# Nanobody substitutions at a loop and helix surface of an MxaD family protein

The site considered here, on an MxaD family protein, posed a problem of mixed chemistry. Its loops and helix carried aromatic and aliphatic side chains alongside lysines and acidic residues. Covering such a surface means shielding nonpolar groups from water without stranding the polar groups beside them.

Target sequence: MLKAQAQTVIIAPSNDVWELIGGFNSLPDWLPFIRESKLSEGGRVRTLQSHKGDKIIERLEGFSEDKTFYSYSIINAPFPVSSYLSTISVKAIDDKSCQVTWFGSFMADDSVKDSDVIELFTTIYSDGLKELSNNFV

Starting nanobody sequence: DVQLVESGGGLVQPGGSLRLSCVASGFSFSVYTMGWVRQAPGKGLEWVSEISYTGDTKYADSVKGRFAISRDNAKNTLYLQMNRLKPEDTAVYYCARGEIFESTFSYAGQGTQVTVSS

Predicted complex (target, then binder):
């Protein structure tokens, strides 16, 4: 089981950050890689579309408003992984700052190097968190 | 950070063959779609071929049946086997990396010159 993780500190109250990112349908609001998101299956599935038109279909696996995290899996996506489970989480540092952590676990397809898949998702997570930080400058 | 180094070009008579290579570094080669683009004298860039991480290939109509793209992920190397070359295949050939979320290719190398003439 391979793992990737990124984190960042945002100088904003944790609830303000969670309000932007905590909705399962909110990715297009803060992540520039994703053009649109549409919910189905009673809100448990999101169908994302990238700017090149690829569909990324993900299922919500866990959600906590109190602990400000959610977890999701991949139903179908153009990535060389299986058994993908990822979590994005916001944790207050103090009244005016928080830490956002985005991490996942997965298996790599046989056709690709394990290290390449780890770097792919580490880069996706770190670039996404950088863009998130830009919303609170 | 992304480095793409093309080689294998040269002067060849019509009907001849060449094999182009591109050695990649500075990125996770095996998870990217890779491709070849070319620029004929006085013309813009033309997409030639691409290969996905799963090995699925696509070709421009002008080269289909004559060119074969392949990759060796262990060596971070992309190939283009060019057969039955024609004068209209004369161009600088560039190795290109497909973007993950955008429908664009990026290239960083100097390319390799292919000249097909009698």
């Amino acid at each position: 089981m391979l793992k990737a993780q990124a984190q960042t500190v945002i100088i904003a109250p944790s609830n303000d950050v969670w309000e932007l990112i905590g909705g399962f349908n909110s990715l297009p609001d803060w992540l520039p890689f994703i053009r649109e998101s549409k919910l189905s299956e009673g809100g448990r599935v999101r169908t994302l579309q990238s700017h090149k038109g690829d569909k990324i279909i993900e299922r919500l696996e866990g959600f906590s408003e109190d602990k400000t995290f959610y977890s999701y899996s991949i139903i179908n996506a153009p990535f060389p992984v299986s058994s993908y489970l990822s979590t994005i989480s916001v944790k207050a540092i103090d009244d005016k700052s928080c830490q956002v952590t985005w991490f996942g676990s997965f298996m790599a397809d046989d056709s690709v190097k394990d290290s390449d898949v780890i770097e792919l998702f580490t880069t996706i997570y770190s670039d996404g968190l950088k863009e998130l930080s830009n919303n609170f400058v | 950070d992304v480095q793409l180094v093309e080689s294998g070009g040269g002067l060849v008579q019509p009907g001849g063959s060449l094999r182009l290579s591109c050695v990649a570094s500075g990125f996770s080669f095996s998870v990217y779609t890779m491709g070849w683009v070319r620029q004929a004298p006085g013309k813009g860039l033309e997409w030639v071929s691409e290969i996905s991480y799963t090995g699925d290939t696509k070709y421009a109509d002008s080269v289909k049946g004559r060119f074969a793209i392949s990759r060796d992920n262990a060596k971070n190397t992309l190939y283009l086997q060019m057969n039955r070359l024609k004068p209209e295949d004369t161009a600088v050939y560039y190795c290109a990396r497909g973007e993950i979320f955008e429908s664009t290719f990026s290239y960083a190398g100097q390319g390799t010159q292919v000249t097909v003439s009698s």

All structures and outcomes below came from structure prediction, and no binding was measured. Each design made one substitution in the baseline, meaning the best nanobody up to that point, and was compared with it. Residues were numbered sequentially along each chain, without an antibody numbering scheme.

## S103L

The first design replaced the small, polar binder residue S103 with leucine. The starting nanobody could not be placed reliably on the target, so the serine had no assignable contacts. Predicted affinity decreased, and the starting sequence remained the baseline. The placement of the leucine variant was also uncertain, which left no structural explanation for the result.

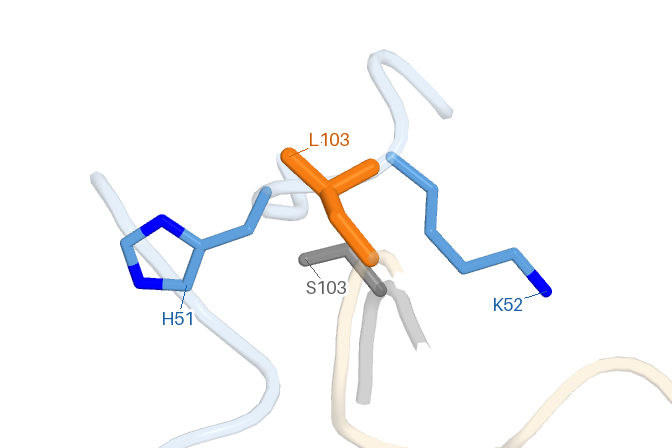
S103L near target H51 and K52, with the old binder laid onto the new pose, the old side chain in gray, the new one in orange and target residues in blue. These views use one predicted model apiece and draw its polar contacts as dashes; a bond that most other predictions lack is treated as absent in the text.

## S28G

Binder S28, likewise without dependable contacts, was changed to glycine. This was predicted to boost binding greatly, and S28G entered the baseline. The nanobody now adopted a well-defined pose in which the G28 backbone formed a hydrogen bond with E119 on the target helix. Glycine has no side chain and allows backbone angles that other residues disfavor, so it may have let the binder loop settle against the helix.

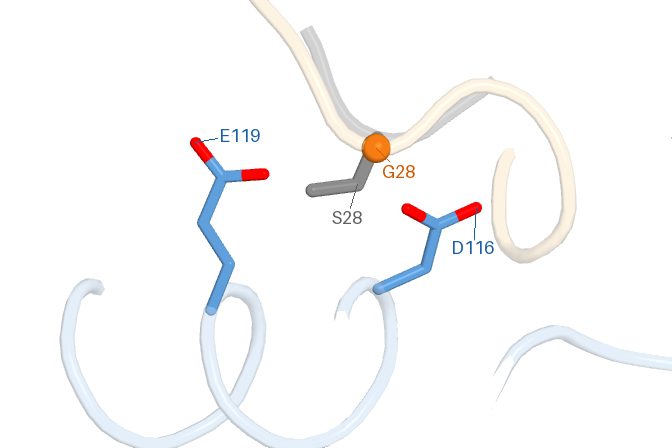
S28G shown with target D116 and E119.

## F101M

Methionine was substituted for binder F101, which lay against target F33, S50, F79 and I124 and made backbone-to-backbone hydrogen bonds with target H51 and K52. The change was computed to be highly unfavorable, and phenylalanine was kept.

M101 retained only the packing against target F33 and I124, and neighboring binder E102 lost its contact with target H51. The rigid ring probably both filled a largely hydrophobic patch and held the binder backbone in register with the target loop, which a flexible methionine did less well.

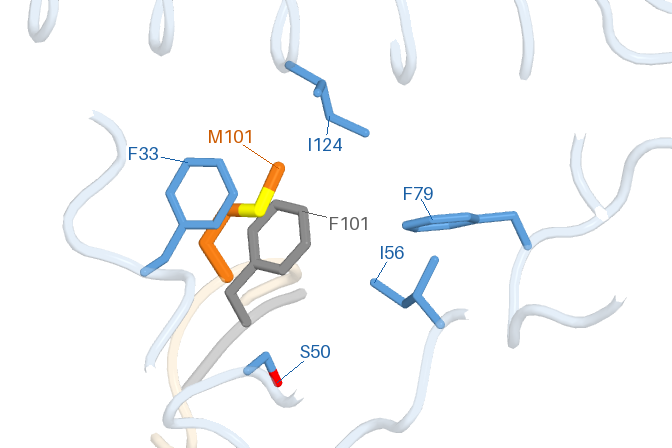
F101M among target F33, S50, I56, F79 and I124.

## S30D

This design put aspartate at binder position 30. The serine there touched target V112, hydrogen-bonded to the backbone of target K113, and bonded to target D116 through both its hydroxyl and its backbone. Predicted affinity decreased sharply, so S30 stayed.

D30 kept much of that network and added a salt bridge with target K113. However, the side-chain hydrogen bond to target D116 gave way to a close approach of two negative charges, and binder V31 lost contact with target V112. Repulsion and the missing hydroxyl donor likely outweighed the salt bridge.

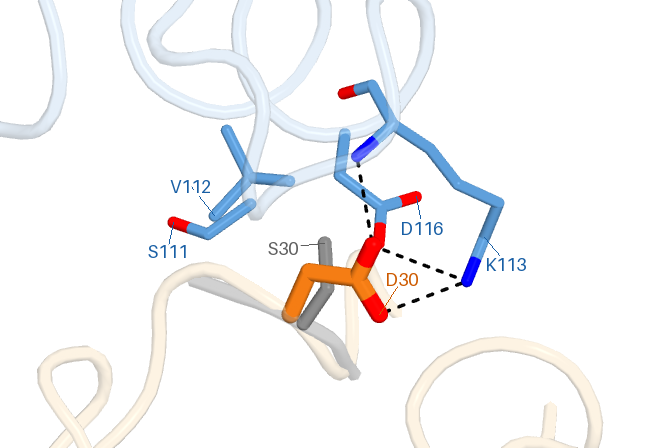
S30D beside target S111, V112, K113 and D116.

## Y53M

Binder Y53, which rested on target P80, was replaced by methionine. The substitution was predicted to diminish binding severely and was not carried forward. M53 still touched P80, but binder V31 no longer did, and binder F101 lost both its packing on target S50 and its backbone hydrogen bond with target H51. Aromatic rings stack well on proline, and this one may have helped seat the neighboring binder loops.

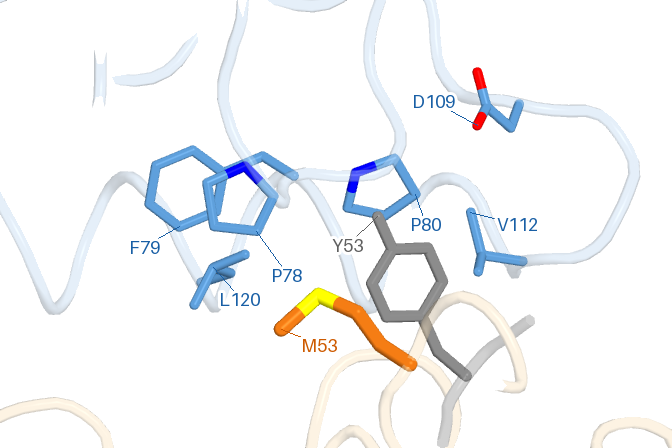
Y53M with target P78, F79, P80, D109, V112 and L120.

## G28N

Asparagine took the place of binder G28, whose backbone was hydrogen-bonded to target E119. A large decrease in predicted affinity followed, and the baseline kept its glycine. The variant had no reliable binding pose, just as when serine occupied this position. That suggested a side chain here either crowded the target helix or disfavored the required loop shape.

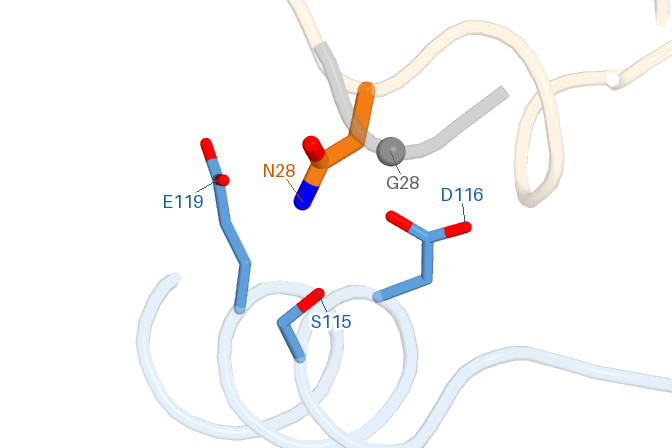
G28N next to target S115, D116 and E119.

## Y53W

Binder Y53, with its contact on target P80, was changed to tryptophan. Predicted affinity increased, and the baseline became S28G/Y53W.

W53 kept the contact with P80, extended its packing to target F79, D109 and V112, and formed a hydrogen bond with the backbone of target P78. The indole offered a broader flat face and an NH donor, apparently enough to span two target loops. Taken with the methionine result, this pointed to aromatic shape as more useful here than hydrophobicity alone.

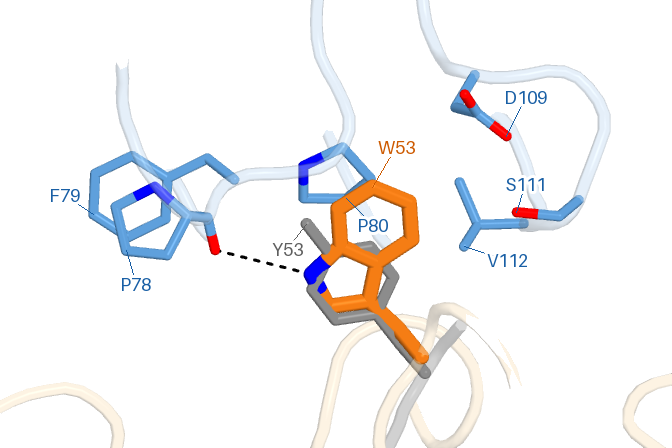
Y53W with target P78, F79, P80, D109, S111 and V112.

## G28A

Alanine added a methyl group to binder G28, which until then had met the target through a backbone hydrogen bond to E119. The substitution was computed to be unfavorable, and G28 was retained. A28 pressed against target D116 and E119, but the hydrogen bond was absent. Even a methyl group seemed to disturb the approach of the backbone, and the added packing did not appear to compensate.

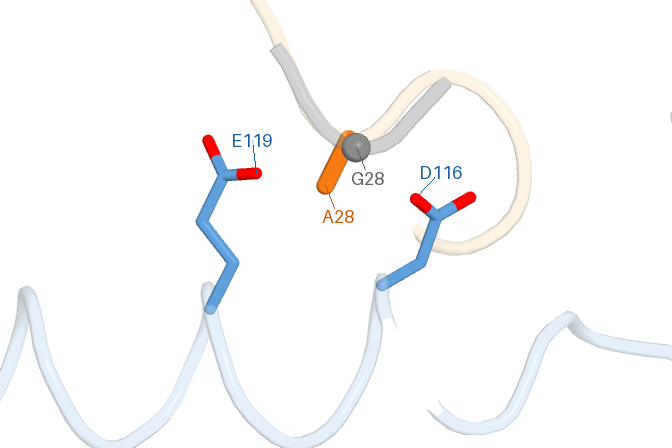
G28A alongside target D116 and E119.

## I100Y

Tyrosine replaced binder I100, which sat against target F79 and L120. The change was predicted to boost binding and was carried forward, giving the baseline S28G/Y53W/I100Y. Y100 touched the same target residues, so the gain could not be traced to a new partner. Its ring may have covered the phenylalanine and leucine more fully than the branched isoleucine had.

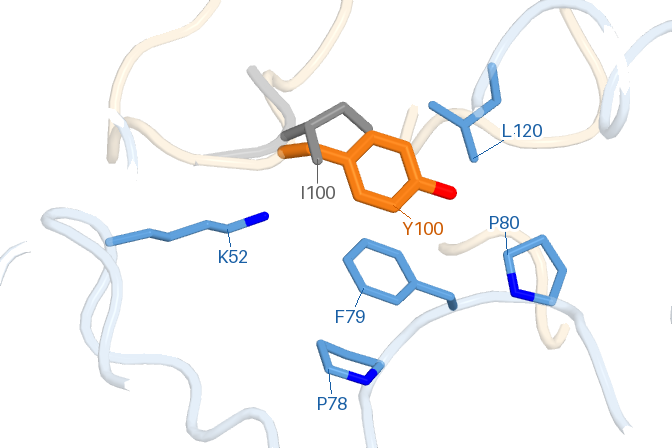
I100Y near target K52, P78, F79, P80 and L120.

## W53K

This design exchanged binder W53 for lysine. In the current baseline, the tryptophan lay across target F79, P80, D109 and V112, and its backbone hydrogen-bonded to target S111. Predicted affinity decreased, and W53 stayed.

K53 touched target P80 and bonded to the backbone of target P78, but formed no salt bridge with target D109. Elsewhere, hydrogen bonds were lost from binder G28 to target E119 and from binder N73 to the backbone of target S111. A narrow, charged chain presumably could not replace the broad surface of the indole.

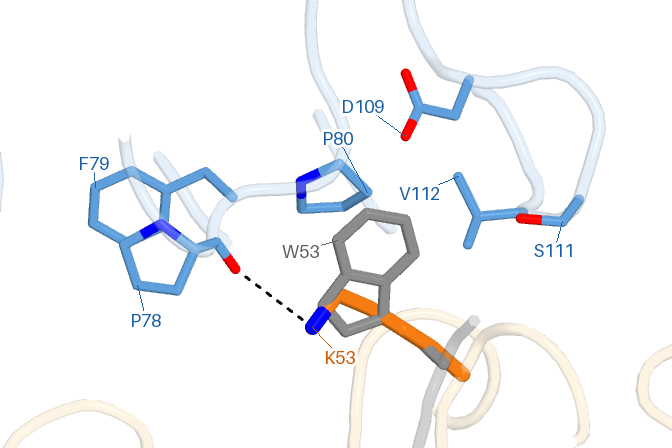
W53K shown with target P78, F79, P80, D109, S111 and V112.

## G28D

Binder G28, the backbone partner of target E119, was changed to aspartate. This was computed to be strongly unfavorable, leaving the baseline unchanged. The variant could not be positioned on the target with confidence. A carboxylate near target D116 and E119 may have been repelled, but neutral serine, asparagine and alanine had also fared worse than glycine. Limited room or backbone geometry was therefore the likelier common cause.

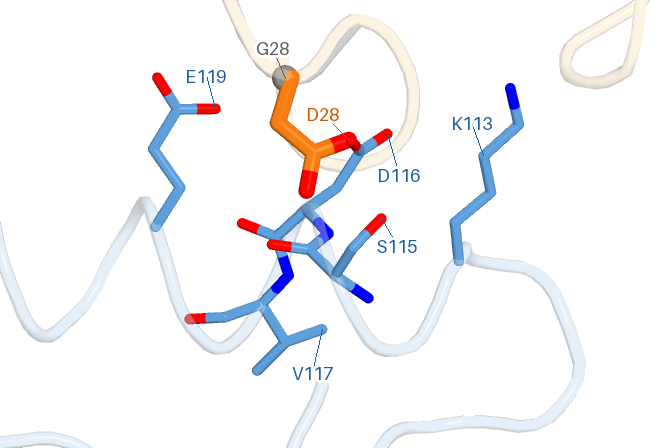
G28D, with the variant laid onto the earlier design's pose, near target K113, S115, D116, V117 and E119.

## S30E

Glutamate was introduced in place of binder S30, which contacted target V112 and hydrogen-bonded to the target's K113 backbone and to D116. The substitution was predicted to diminish binding greatly, and serine was kept. No trustworthy pose emerged from which to read new contacts. By analogy with aspartate, the longer acid probably brought negative charge toward target D116 while removing the hydroxyl that had bonded to it.

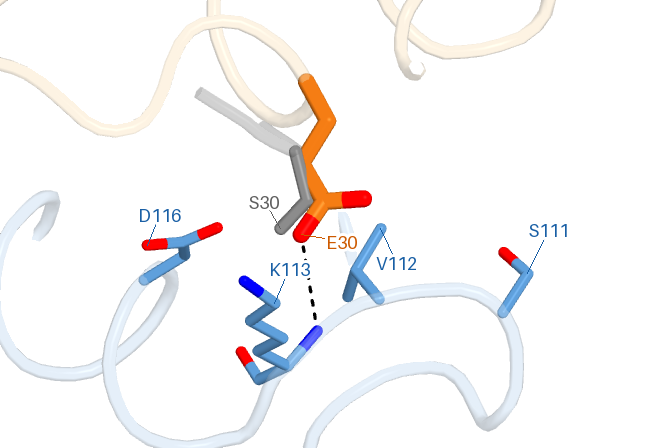
S30E with target S111, V112, K113 and D116.

## Y32K

Binder Y32, which only grazed target L120, was replaced by lysine. Predicted affinity decreased steeply, and the design was set aside. K32 made no consistent contact with the target, and the backbone hydrogen bond between binder F101 and target H51 disappeared. The slight direct contact of the tyrosine hardly explained so large an effect, so its ring may instead have supported the binder's own loops.

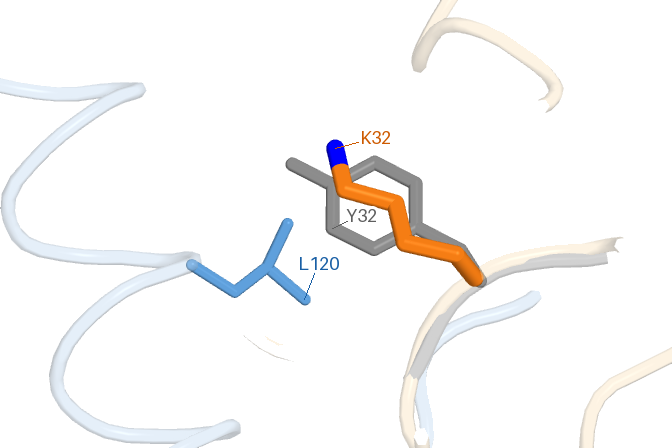
Y32K beside target L120.

## Y32R

Arginine was next substituted for binder Y32, again at the fringe of target L120. It was computed to be very unfavorable, and tyrosine remained.

R32 found no lasting partner on the target. Binder W53 gained a hydrogen bond to the backbone of target P78 but lost contact with target V112. Binder G28 also lost its bond to target E119, and binder Y100 its packing on target F79. Both basic residues thus altered contacts at other positions, consistent with a structural role for Y32.

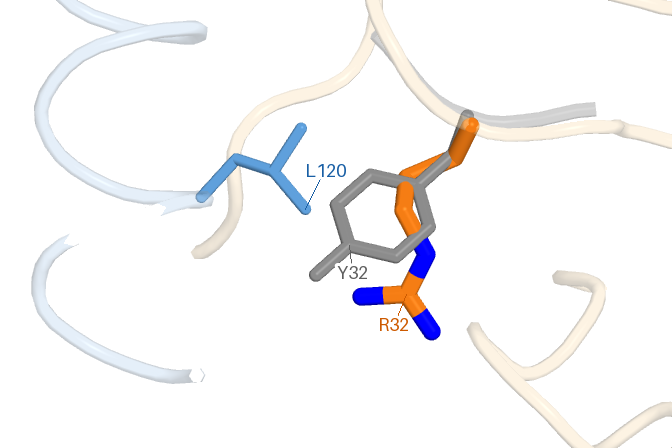
Y32R beside target L120.

## V31I

Isoleucine lengthened binder V31 by one carbon. The valine was nestled among target P80, V112, D116, V117 and L120. The result was a large decrease in predicted affinity, and V31 was retained.

I31 kept those contacts except for target V117, while binder F101 lost its packing on target S50 and its backbone bond with target H51. Valine probably already filled the space between the target's helix and loops, so that even a conservative enlargement shifted the binder.

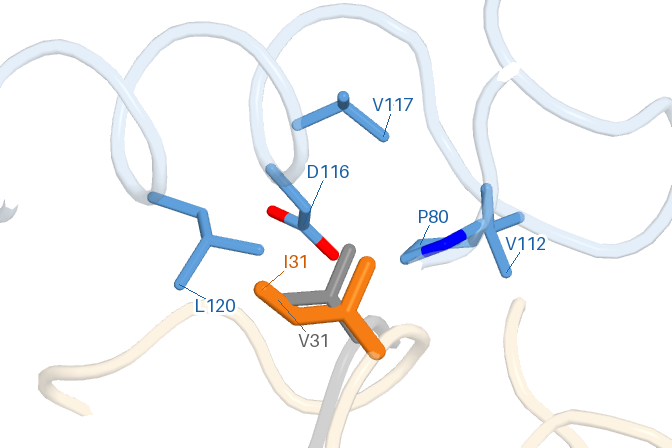
V31I among target P80, V112, D116, V117 and L120.

## Y100K

Binder Y100, which covered target F79 and L120, was changed to lysine. This was predicted to diminish binding substantially, and the baseline kept Y100. K100 still reached L120 but no longer touched F79. Isoleucine and tyrosine had each contacted both, so the likely costs were poorer coverage of the target phenylalanine and a charge placed beside a nonpolar surface.

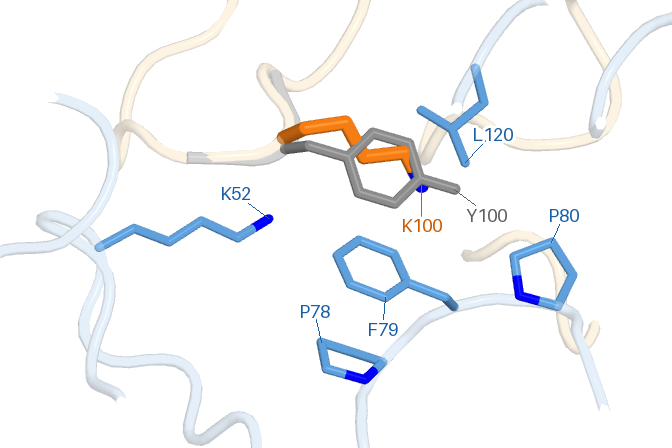
Y100K near target K52, P78, F79, P80 and L120.

## S30H

Histidine replaced binder S30, which lay against target V112 and made hydrogen bonds with target D116 and the backbone of target K113. The substitution was computed to be highly unfavorable and was not adopted. The position of this variant on the target was uncertain. Histidine carries no negative charge, so repulsion could not account for every result at position 30. A close fit around a small hydroxyl-bearing side chain was consistent with the aspartate, glutamate and histidine results alike.

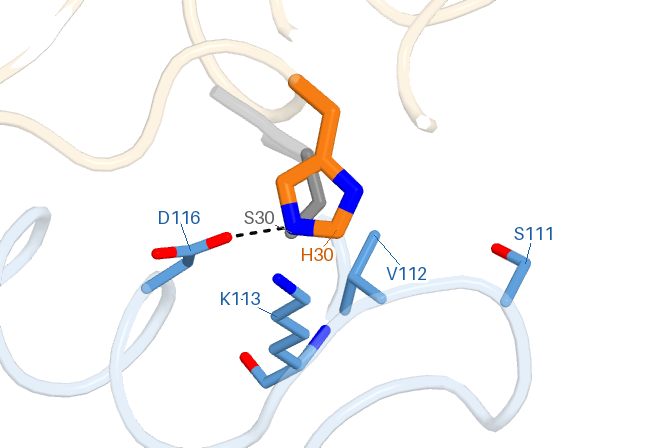
S30H next to target S111, V112, K113 and D116.

## S28G/Y53W/I100Y

The best design overall was S28G/Y53W/I100Y. Its predicted affinity was far higher than that of the starting nanobody, and its interface was modelled with confidence.

Final nanobody sequence: DVQLVESGGGLVQPGGSLRLSCVASGFGFSVYTMGWVRQAPGKGLEWVSEISWTGDTKYADSVKGRFAISRDNAKNTLYLQMNRLKPEDTAVYYCARGEYFESTFSYAGQGTQVTVSS

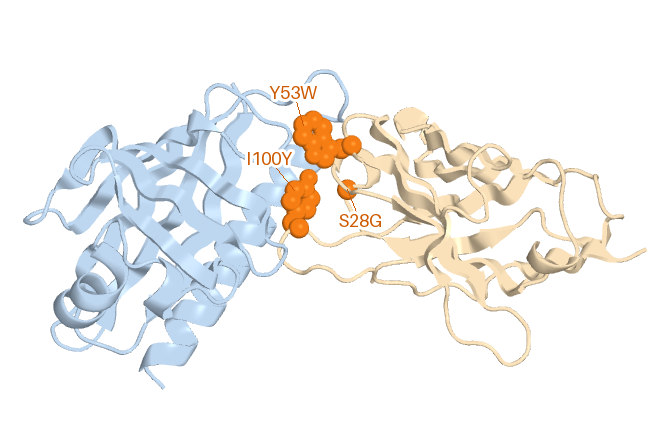
The whole final complex, with the target in pale blue, the binder in pale orange and the S28G/Y53W/I100Y substitutions as orange spheres.

Along the target helix and the adjoining loop, the predictions favored small, closely fitted binder residues. Glycine at 28 bonded through its backbone to target E119, serine at 30 bonded to target K113 and D116, and valine at 31 fitted among target P80, V112, V117 and L120.

On the nonpolar surface around target F79, they favored aromatic binder residues: tryptophan at 53 over target P80 and V112, tyrosine at 100 against target L120, and phenylalanine at 101 against target F33 and I124, with its backbone paired to target H51 and K52. Tyrosine was also preferred to lysine or arginine at binder position 32, despite little direct contact.

Polar binder residues completed the modelled interface. N73 bonded to target S111 and K113, N76 to target K113 and the E99 backbone to target K52, while binder E102 and S103 rested on target H51 and K52, respectively. Of these binder positions only 103 was varied, and only in the starting nanobody, so their preferences remained largely open.

The predictions argued against any of the tested side chains at binder position 28, extra bulk at 30 or 31, and acids near target D116 and E119. They also disfavored trading the interface aromatics for flexible methionine or basic residues.